The surface this binder covers is a sheet edge and its surroundings: a strip of exposed strands lined with small and greasy side chains, bordered by a helix end that carries positive charge and by loops with a mix of polar and aromatic groups. The target is a YlxP-like protein from Myxococcota, and the binder is a small helical protein whose first two helices lie against that strip.

Target sequence: MVVGVCRIVLALPSVDSLKGKRSIVRRIVDRVRHKFNAAIAEVAEMDAHRRAVLGFAVVSNDARHANSMVDTIVSFVSSATEALVIDRSMEIVHLEDHFGGGLDAAIDRSYDEPGEDDDDGR
Starting binder sequence: QGAEEAARILRRDIRIFAPLLEYLLRGYRSGETSEEFLDFLAAFTPEIKEEVAEEEYDEDDPEYAALRNNLLIILSLLESLLDRMQERFARQQ

This is the structural model for those sequences.
């Protein structure tokens, strides 16, 4: 199991105010959150009018798929919004396939796919 | 319909952050973790927590409420752990 994390820098050339920036960034964040299996937020440069720094994370069973998800999300932001992606950086974190201890109950309750562990209670 | 989508989003975020918390707990015990990765998570985690905390939810749906509370607990533990790990790196510098 892997977690892919990505930081992207957006240029917002048409933006004249922080209010205008926040509107565009909120729309991007909401669209990514609803269309993709990714957590996403603005993580830096909150006071810049014409720039935004977004961070997002994905989880997958293998690194190739995690890289594909990251690439797909970046392409979506580039093509589906007025924002220009001017920089990106990514890291893949490899995890062992199991965890012991107190977090197992929270993971089991959140996971609902057949073929892994039972999610319906504990 | 909106409740199902909200629960799906919460389940997704738990699937991301619970393994990250366990990974960092192991790295904290062993003393091996990337400073760049800690810095990213330290900036990222509070923003996700704020969005979850500000989200309205259906009080009559106990499954949604449990998922939201579980995620908030995971994110709070992660923030606390990240603070400790960053302090340890600062002392070792």
């Amino acid at each position: 199991m892997v977690v892919g994390v990505c930081r992207i820098v957006l240029a917002l050339p048409s933006v004249d105010s922080l209010k205008g920036k926040r509107s565009i960034v909120r729309r991007i964040v909401d669209r990514v959150r609803h269309k993709f299996n990714a957590a996403i937020a603005e993580v830096a440069e909150m006071d810049a009018h014409r720039r935004a720094v977004l961070g997002f994370a994905v989880v997958s069973n293998d690194a190739r798929h995690a890289n594909s998800m990251v690439d797909t999300i970046v392409s979506f932001v580039s093509s589906a919004t007025e924002a220009l992606v001017i920089d990106r950086s990514m890291e893949i974190v490899h995890l062992e396939d199991h965890f012991g201890g107190g977090l197992d109950a929270a993971i089991d309750r959140s996971y609902d796919e057949p073929g892994e562990d039972d999610d319906d209670g504990r | 319909q909106g409740a199902e989508e909200a629960a799906r989003i919460l389940r997704r975020d738990i699937r991301i952050f619970a393994p990250l918390l366990e990974y960092l707990l192991r790295g904290y015990r062993s003393g091996e973790t990337s400073e760049e990765f800690l810095d990213f998570l330290a900036a990222f985690t509070p923003e996700i927590k704020e969005e979850v905390a500000e989200e309205e939810y259906d009080e009559d749906d106990p499954e949604y409420a449990a998922l939201r509370n579980n995620l908030l607990i995971i994110l709070s533990l992660l923030e606390s752990l990240l603070d400790r790990m960053q302090e340890r790196f600062a002392r070792q510098q």

On the target, the greasy strip includes V5, A39, I40, A41, V43, G55, A57, V59 and V93. The charged and polar border includes R33, H34, N37 and E91. In the starting design, the binder's helix 1 runs past R33, H34, N37 and A39 towards V93 and L95, with R12, I16, F17 and Y23 among its contacts. Helix 2 lays F37, F40, F44 and I48 over the strands, and E51 pairs with the target's R33.

Structures and outcomes alike come from a structural model, so the effects below are likely but unverified by experiment. Each trial starts from the best design so far, and its swaps are kept only if the predicted result improves.

Trial 1: R8Y, E22K, F37D

For R8Y, E22K and F37D together, the predicted consequence for complex formation with the target is a large loss, and none is kept. Before the swaps, the binder's R8 sits lightly by the target's R33 and H34, E22 lies against F99 and L103, and F37 covers V5, E91 and V93. Afterwards the model offers no interface reliable enough to read. F37D plausibly hurts, since it sets a negative charge in a largely greasy spot beside the target's E91, but the trial does not separate the three swaps.

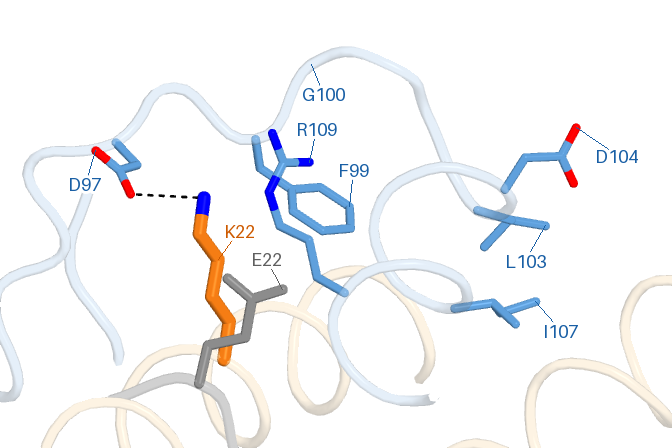
Close-up of E22K, with the old side chain in gray, the new one in orange and the target's residues, including F99, L103 and D104, in blue. Only one of the repeated predictions is pictured each time, with dashes for its possible hydrogen bonds; the discussion ignores those that don't recur across predictions.

Trial 2: R11F, I14L

R11F and I14L together seem to diminish the predicted affinity, and the starting design stays the best so far. Both residues sit on the binder's helix 1 and touch the target's S110, at the margin of the interface. The variant has no dependable predicted pose, so its new contacts are unknown. I14L keeps a greasy side chain of similar size, whereas R11F trades a charge for an aromatic ring. That makes R11F the larger chemical change, but not a proven cause.

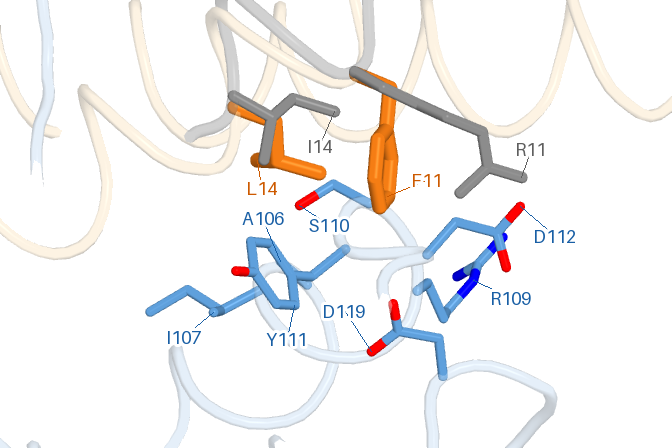
Close-up of R11F and I14L, the variant laid onto the earlier design's pose, with target residues including R109, S110 and Y111.

Trial 3: F17R, E55K

F17R and E55K likely make the binder, relative to the best design so far, a much looser one in the model's ranking, so both are dropped. The binder's F17, on helix 1, rests on the target's A39. E55, in a loop, comes only loosely near R33. The prediction for the variant is too uncertain to show what replaces these contacts. One likely reason is charge: F17R puts a positive group against a small nonpolar residue, and E55K brings another towards the target's already positive R33.

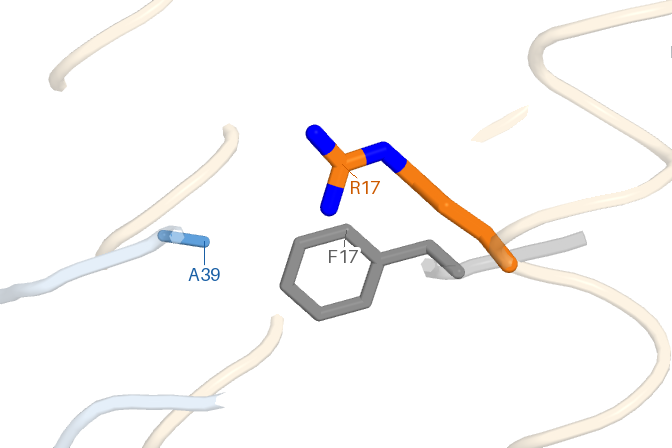
Close-up of F17R, the variant laid onto the earlier design's pose, with the target's A39.

Trial 4: D13N, A43I

For D13N and A43I, the expected consequence for complex formation is a loss, and the best design so far is unchanged. The binder's D13, on helix 1, only grazes the target's A39, and A43, on helix 2, only grazes V43. Such light contacts do not explain the result, and no trustworthy interface is predicted for the variant. D13N removes a negative charge and A43I adds bulk; either could matter.

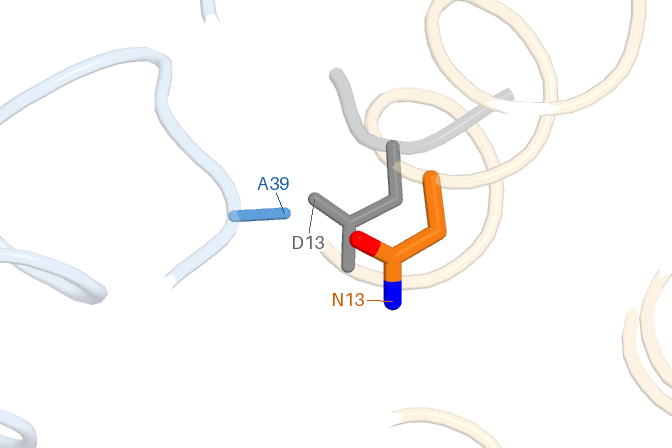
Close-up of D13N, with the target's A39.

Trial 5: R12I, L21W

R12I and L21W together seem to diminish affinity strongly, according to the model, and neither is carried forward. The binder's R12 hydrogen-bonds to the backbone of the target's R33, F36 and A38 and lies on N37 and A38, though its positive charge is also close to that of R33. L21 has no steady contact with the target. The variant's pose cannot be read with confidence. Isoleucine is nonpolar and cannot replace R12's polar contacts, which may contribute, but the bulky L21W is an equally open suspect.

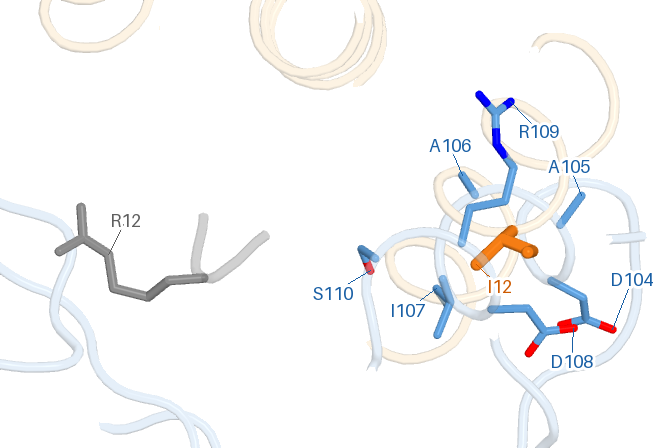
Close-up of R12I, the variant laid onto the earlier design's pose, with target residues including I107, D108 and S110.

Trial 6: S30A, F37L, S76T

S30A, F37L and S76T likely make the binder, relative to the best design so far, a much tighter one by prediction. All three are carried forward. At position 37, on helix 2, the phenylalanine lies on the target's V5, E91 and V93, while the leucine keeps only V93. S30 and S76 have no steady target contact before or after their swaps, and the binder's R26 loses its salt bridge with the target's E96. The contacts therefore do not explain the gain. Leucine does keep the position greasy, but the credit stays shared.

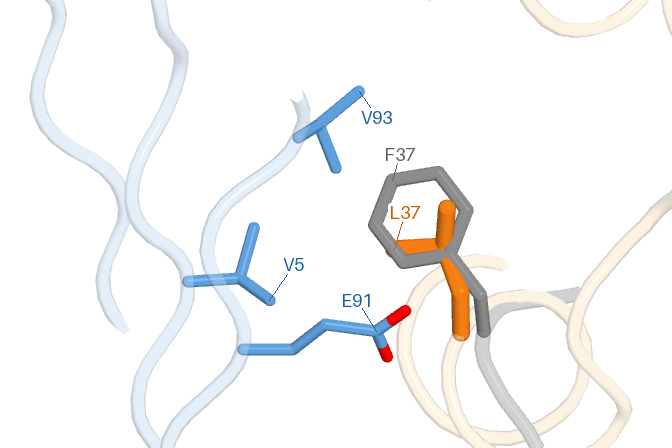
Close-up of F37L, with the target's V5, E91 and V93.

Trial 7: R12T, L21Y

For R12T and L21Y, the predicted consequence for complex formation is a large gain, and both join the best design so far. T12 still lies on the target's N37 and A38 but gives up the arginine's hydrogen bonds. Nearby, the binder's R8 picks up hydrogen bonds to the backbone of R33 and H34, and another to N37. Position 21 remains without steady contact. Having one less positive charge near the target's R33 may help, though L21Y arrives in the same step and could share the effect.

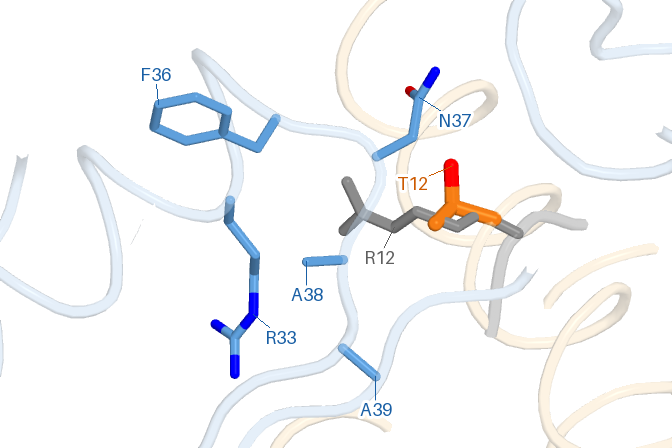
Close-up of R12T, with the target's R33, F36, N37, A38 and A39.

Trial 8: I48V, E51D

I48V and E51D together seem to diminish affinity strongly in the prediction, and the best design so far keeps I48 and E51. On the binder's helix 2, I48 covers the target's A39, I40 and A41, while E51 forms salt bridges with the target's R26 and R33, despite the nearby negative D30. No firm interface is predicted after the swaps. Both new side chains are shorter versions of the old ones, so weaker reach is a fair inference: less greasy cover from valine, and a less well-placed charge from aspartate.

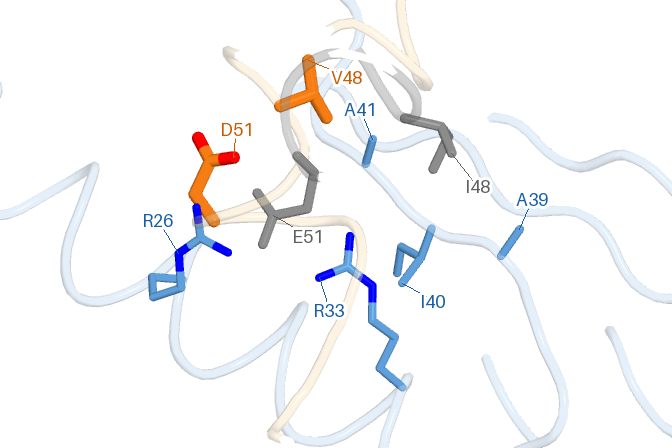
Close-up of I48V and E51D, the variant laid onto the earlier design's pose, with the target's R26, R33, A39, I40 and A41.

Trial 9: R8F, T12D, Y23F, E47K

R8F, T12D, Y23F and E47K likely make the binder, relative to the best design so far, a much looser one as modelled. All four are set aside. F8 loses the arginine's hydrogen bonds and only brushes N37. D12 keeps N37 but not A38, F23 keeps V93 and L95 but not H98, and K47 holds M46 less firmly than E47 does. The whole pose also shifts, with I16 leaving A39 and L20 leaving V3. R8F removes both charge and polarity beside polar N37, a possible factor, but no swap can be singled out.

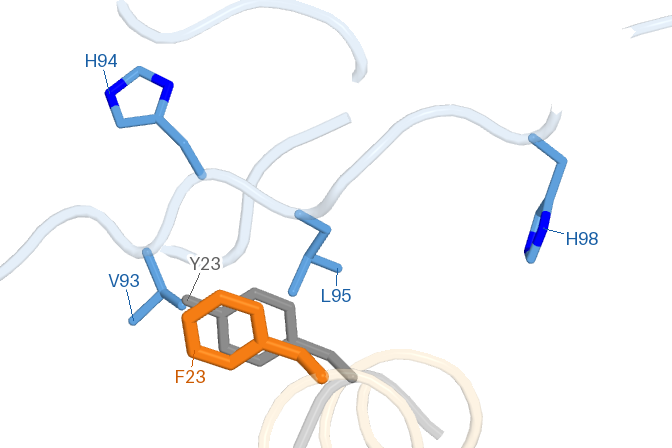
Close-up of Y23F, with the target's V93, H94, L95 and H98.

Trial 10: R8K, E47A

For R8K and E47A, the predicted consequence for complex formation is no clear difference, so the best design so far stands. K8 gives up the hydrogen bonds R8 makes to the target's R33, H34 and N37, keeping only a light touch on N37. A47 exchanges E47's contact with M46 for faint ones with A41, E42 and V43, and F17 slips off A39. Lysine does preserve the positive charge at position 8, which may be part of why the pair is tolerated. The lost contacts, at least, do not translate into a predicted penalty.

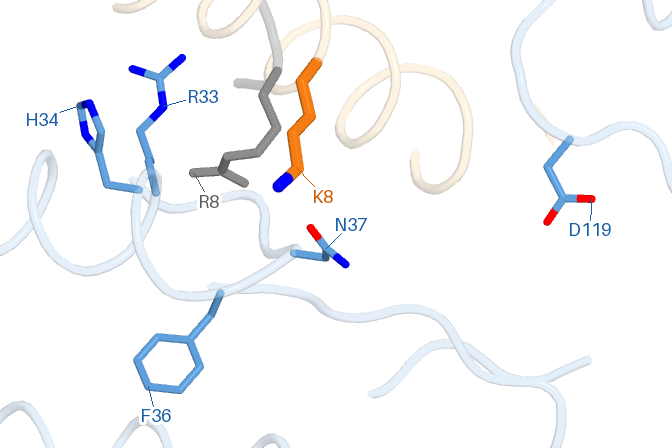
Close-up of R8K, with target residues including R33, H34, F36 and N37.

Trial 11: A7I, I9V, Y23I, L37F

A7I, I9V, Y23I and L37F together seem to diminish the predicted affinity strongly, and none is kept. A7 has no steady target contact. I9 lies on the target's R33 and H34, Y23 on V93, L95 and H98, and L37 on V5 and V93. The model cannot place the variant reliably. Y23I discards both the aromatic ring and the polar group of tyrosine, a plausible cost beside H98. L37F restores the starting residue at 37, but the mixture does not reveal its separate effect.

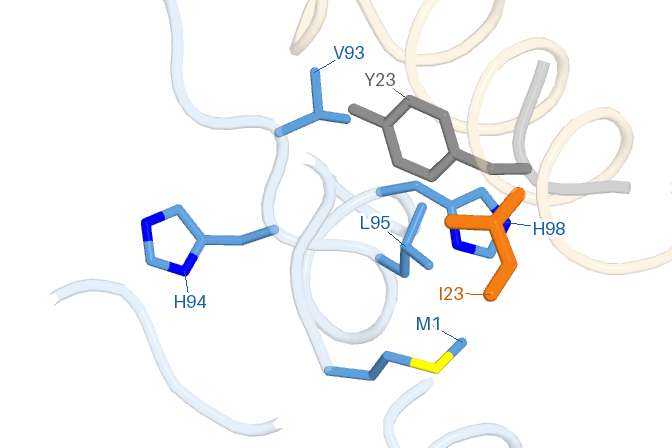
Close-up of Y23I, the variant laid onto the earlier design's pose, with target residues including V93, L95 and H98.

Trial 12: E5F, F17L, Y23L

E5F, F17L and Y23L likely make the binder, relative to the best design so far, a much looser one by the model's estimate, and the earlier residues remain. The binder's E5 hydrogen-bonds to the target's H34 and lies against it, F17 rests on A39, and Y23 covers V93, L95 and H98. What follows the swaps is not predicted clearly. F17L and Y23L each replace an aromatic ring with a smaller aliphatic chain, so poorer cover is a reasonable guess, with E5F as a further possible contributor.

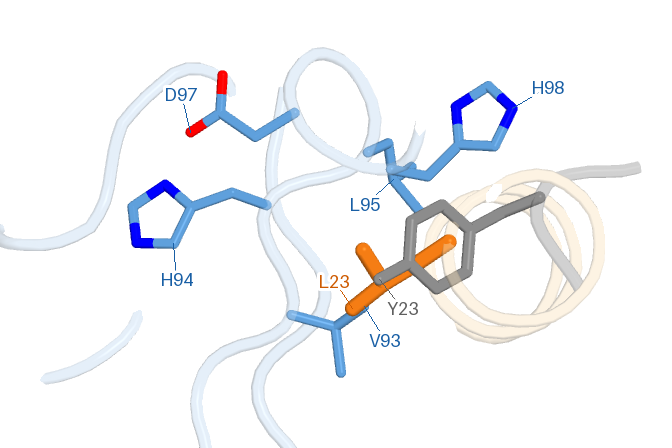
Close-up of Y23L, the variant laid onto the earlier design's pose, with target residues including V93, L95 and H98.

Trial 13: R11N, S34L, F40A, A43G

For R11N, S34L, F40A and A43G, the expected consequence for complex formation is a large loss, and the best design so far is retained. R11 now has no steady target contact, S34 barely meets E91, and A43 barely meets V43. F40 is the substantial contact, covering the target's V5 and G55 from helix 2. Although the variant's interface is unresolved, F40A removes most of a large greasy side chain, making it the likeliest source of harm. The other three swaps prevent a firm verdict.

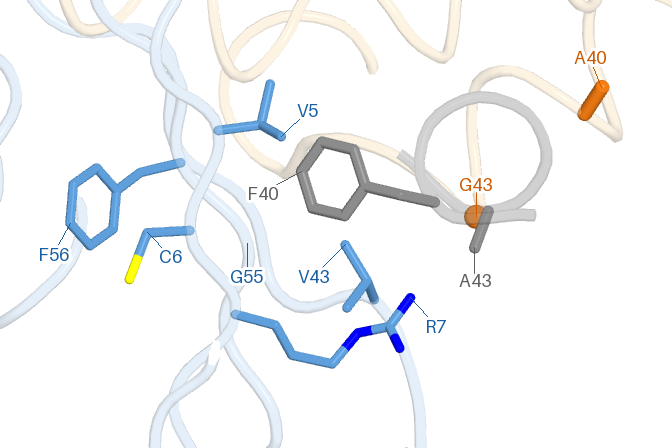
Close-up of F40A and A43G, the variant laid onto the earlier design's pose, with target residues including V5, V43, G55 and F56.

Trial 14: E5H, R15E, A18G, F44L

E5H, R15E, A18G and F44L together seem to enhance the predicted affinity, a plain gain, and all four are carried forward. H5 stays against the target's H34 without E5's hydrogen bond. E15 touches V59 more lightly than R15 does, and position 18 remains without steady contact. L44 keeps A41 and V43 but gives up the wider cover of F44, while I16 and I48 also lose contacts with A39. Against these losses, the binder's D13 gains a salt bridge with R33, and F40 reaches F56. The attraction between D13 and R33 may help, but the credit belongs to the group.

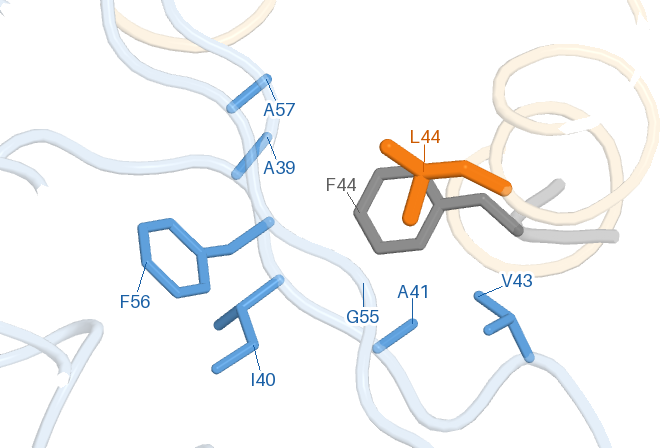
Close-up of F44L, with target residues including A39, I40, A41, V43 and F56.

Trial 15: R26G, R29K

R26G and R29K likely make the binder, relative to the best design so far, neither tighter nor looser in the prediction, so they are not adopted. The binder's R26 hydrogen-bonds to the backbone of the target's L95 and H98 and lies on H98 and F99. G26, with no side chain to speak of, only grazes H98. R29 has no steady contact, and R29K keeps its charge. The contacts lost at position 26 look costly on paper, yet they do not explain the flat result; they may simply contribute little here.

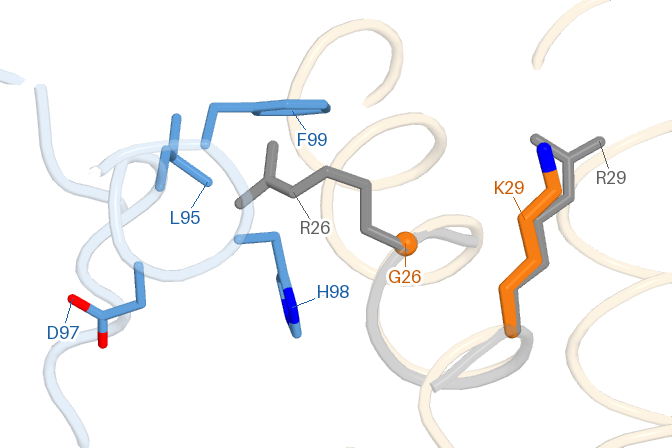
Close-up of R26G and R29K, with the target's L95, D97, H98 and F99.

Trial 16: T12Q, D13Y, I74L

For T12Q, D13Y and I74L, the predicted consequence for complex formation is a large loss, and the best design so far is kept. Q12 gains a hydrogen bond to N37 but loses A38. Y13 hydrogen-bonds to R33 and rests on A39, yet the salt bridge of D13 is gone. Position 74 has no steady contact either way. The pose shifts, with I16 and I48 regaining A39 while I16 leaves V58. Losing the negative charge opposite R33 is a plausible reason, though the swaps are not separated.

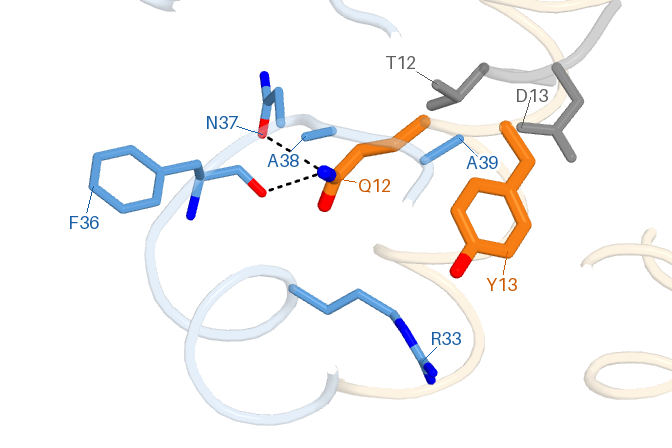
Close-up of T12Q and D13Y, with the target's R33, F36, N37, A38 and A39.

The best design overall

The best design is the one reached in trial 14, carrying E5H, R12T, R15E, A18G, L21Y, S30A, F37L, F44L and S76T. It is predicted to bind far better than the starting design, with a confidently modelled interface.

Final binder sequence: QGAEHAARILRTDIEIFGPLYEYLLRGYRAGETSEELLDFLAALTPEIKEEVAEEEYDEDDPEYAALRNNLLIILTLLESLLDRMQERFARQQ

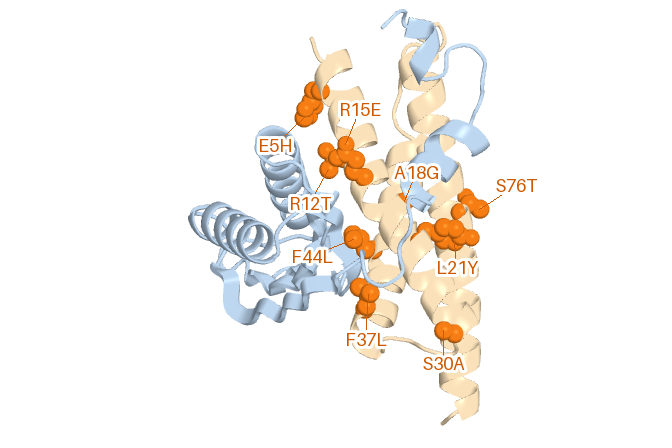
The whole final complex, with the target in pale blue, the binder in pale orange and the side chains that differ from the start as orange spheres.

What this target wants from a binder

The predictions favor greasy side chains from helix 2 over the target's strands. F40 covers V5, C6, G55 and F56, and the one trial that shrinks it fares much worse, in company. Leucine appears in both improved combinations that alter positions 37 and 44, so greasy character seems to matter more there than maximum contact. An aspartate at 37 is best avoided. I48 is worth keeping, with the caution that I48V was tried only alongside E51D.

Around the target's R33, the predictions favor negative charge at D13 and E51. Both trials that neutralize D13 lose ground, as does the one that shortens E51, always with other swaps present. At position 12, threonine belongs to a strongly improved pair, while isoleucine, aspartate and glutamine all appear in losing groups. Position 8 tolerates lysine in place of arginine when paired with E47A, so its hydrogen bonds seem useful but not indispensable.

On helix 1, the safest course is to keep Y23 against V93 and L95: phenylalanine, isoleucine and leucine each appear in much weaker combinations. F17 is also best left aromatic, since arginine and leucine both fall in losing groups. Position 26 looks more forgiving. The broader lesson is to match grease to the strands and negative charge to R33, and to test grouped swaps singly before trusting any one of them.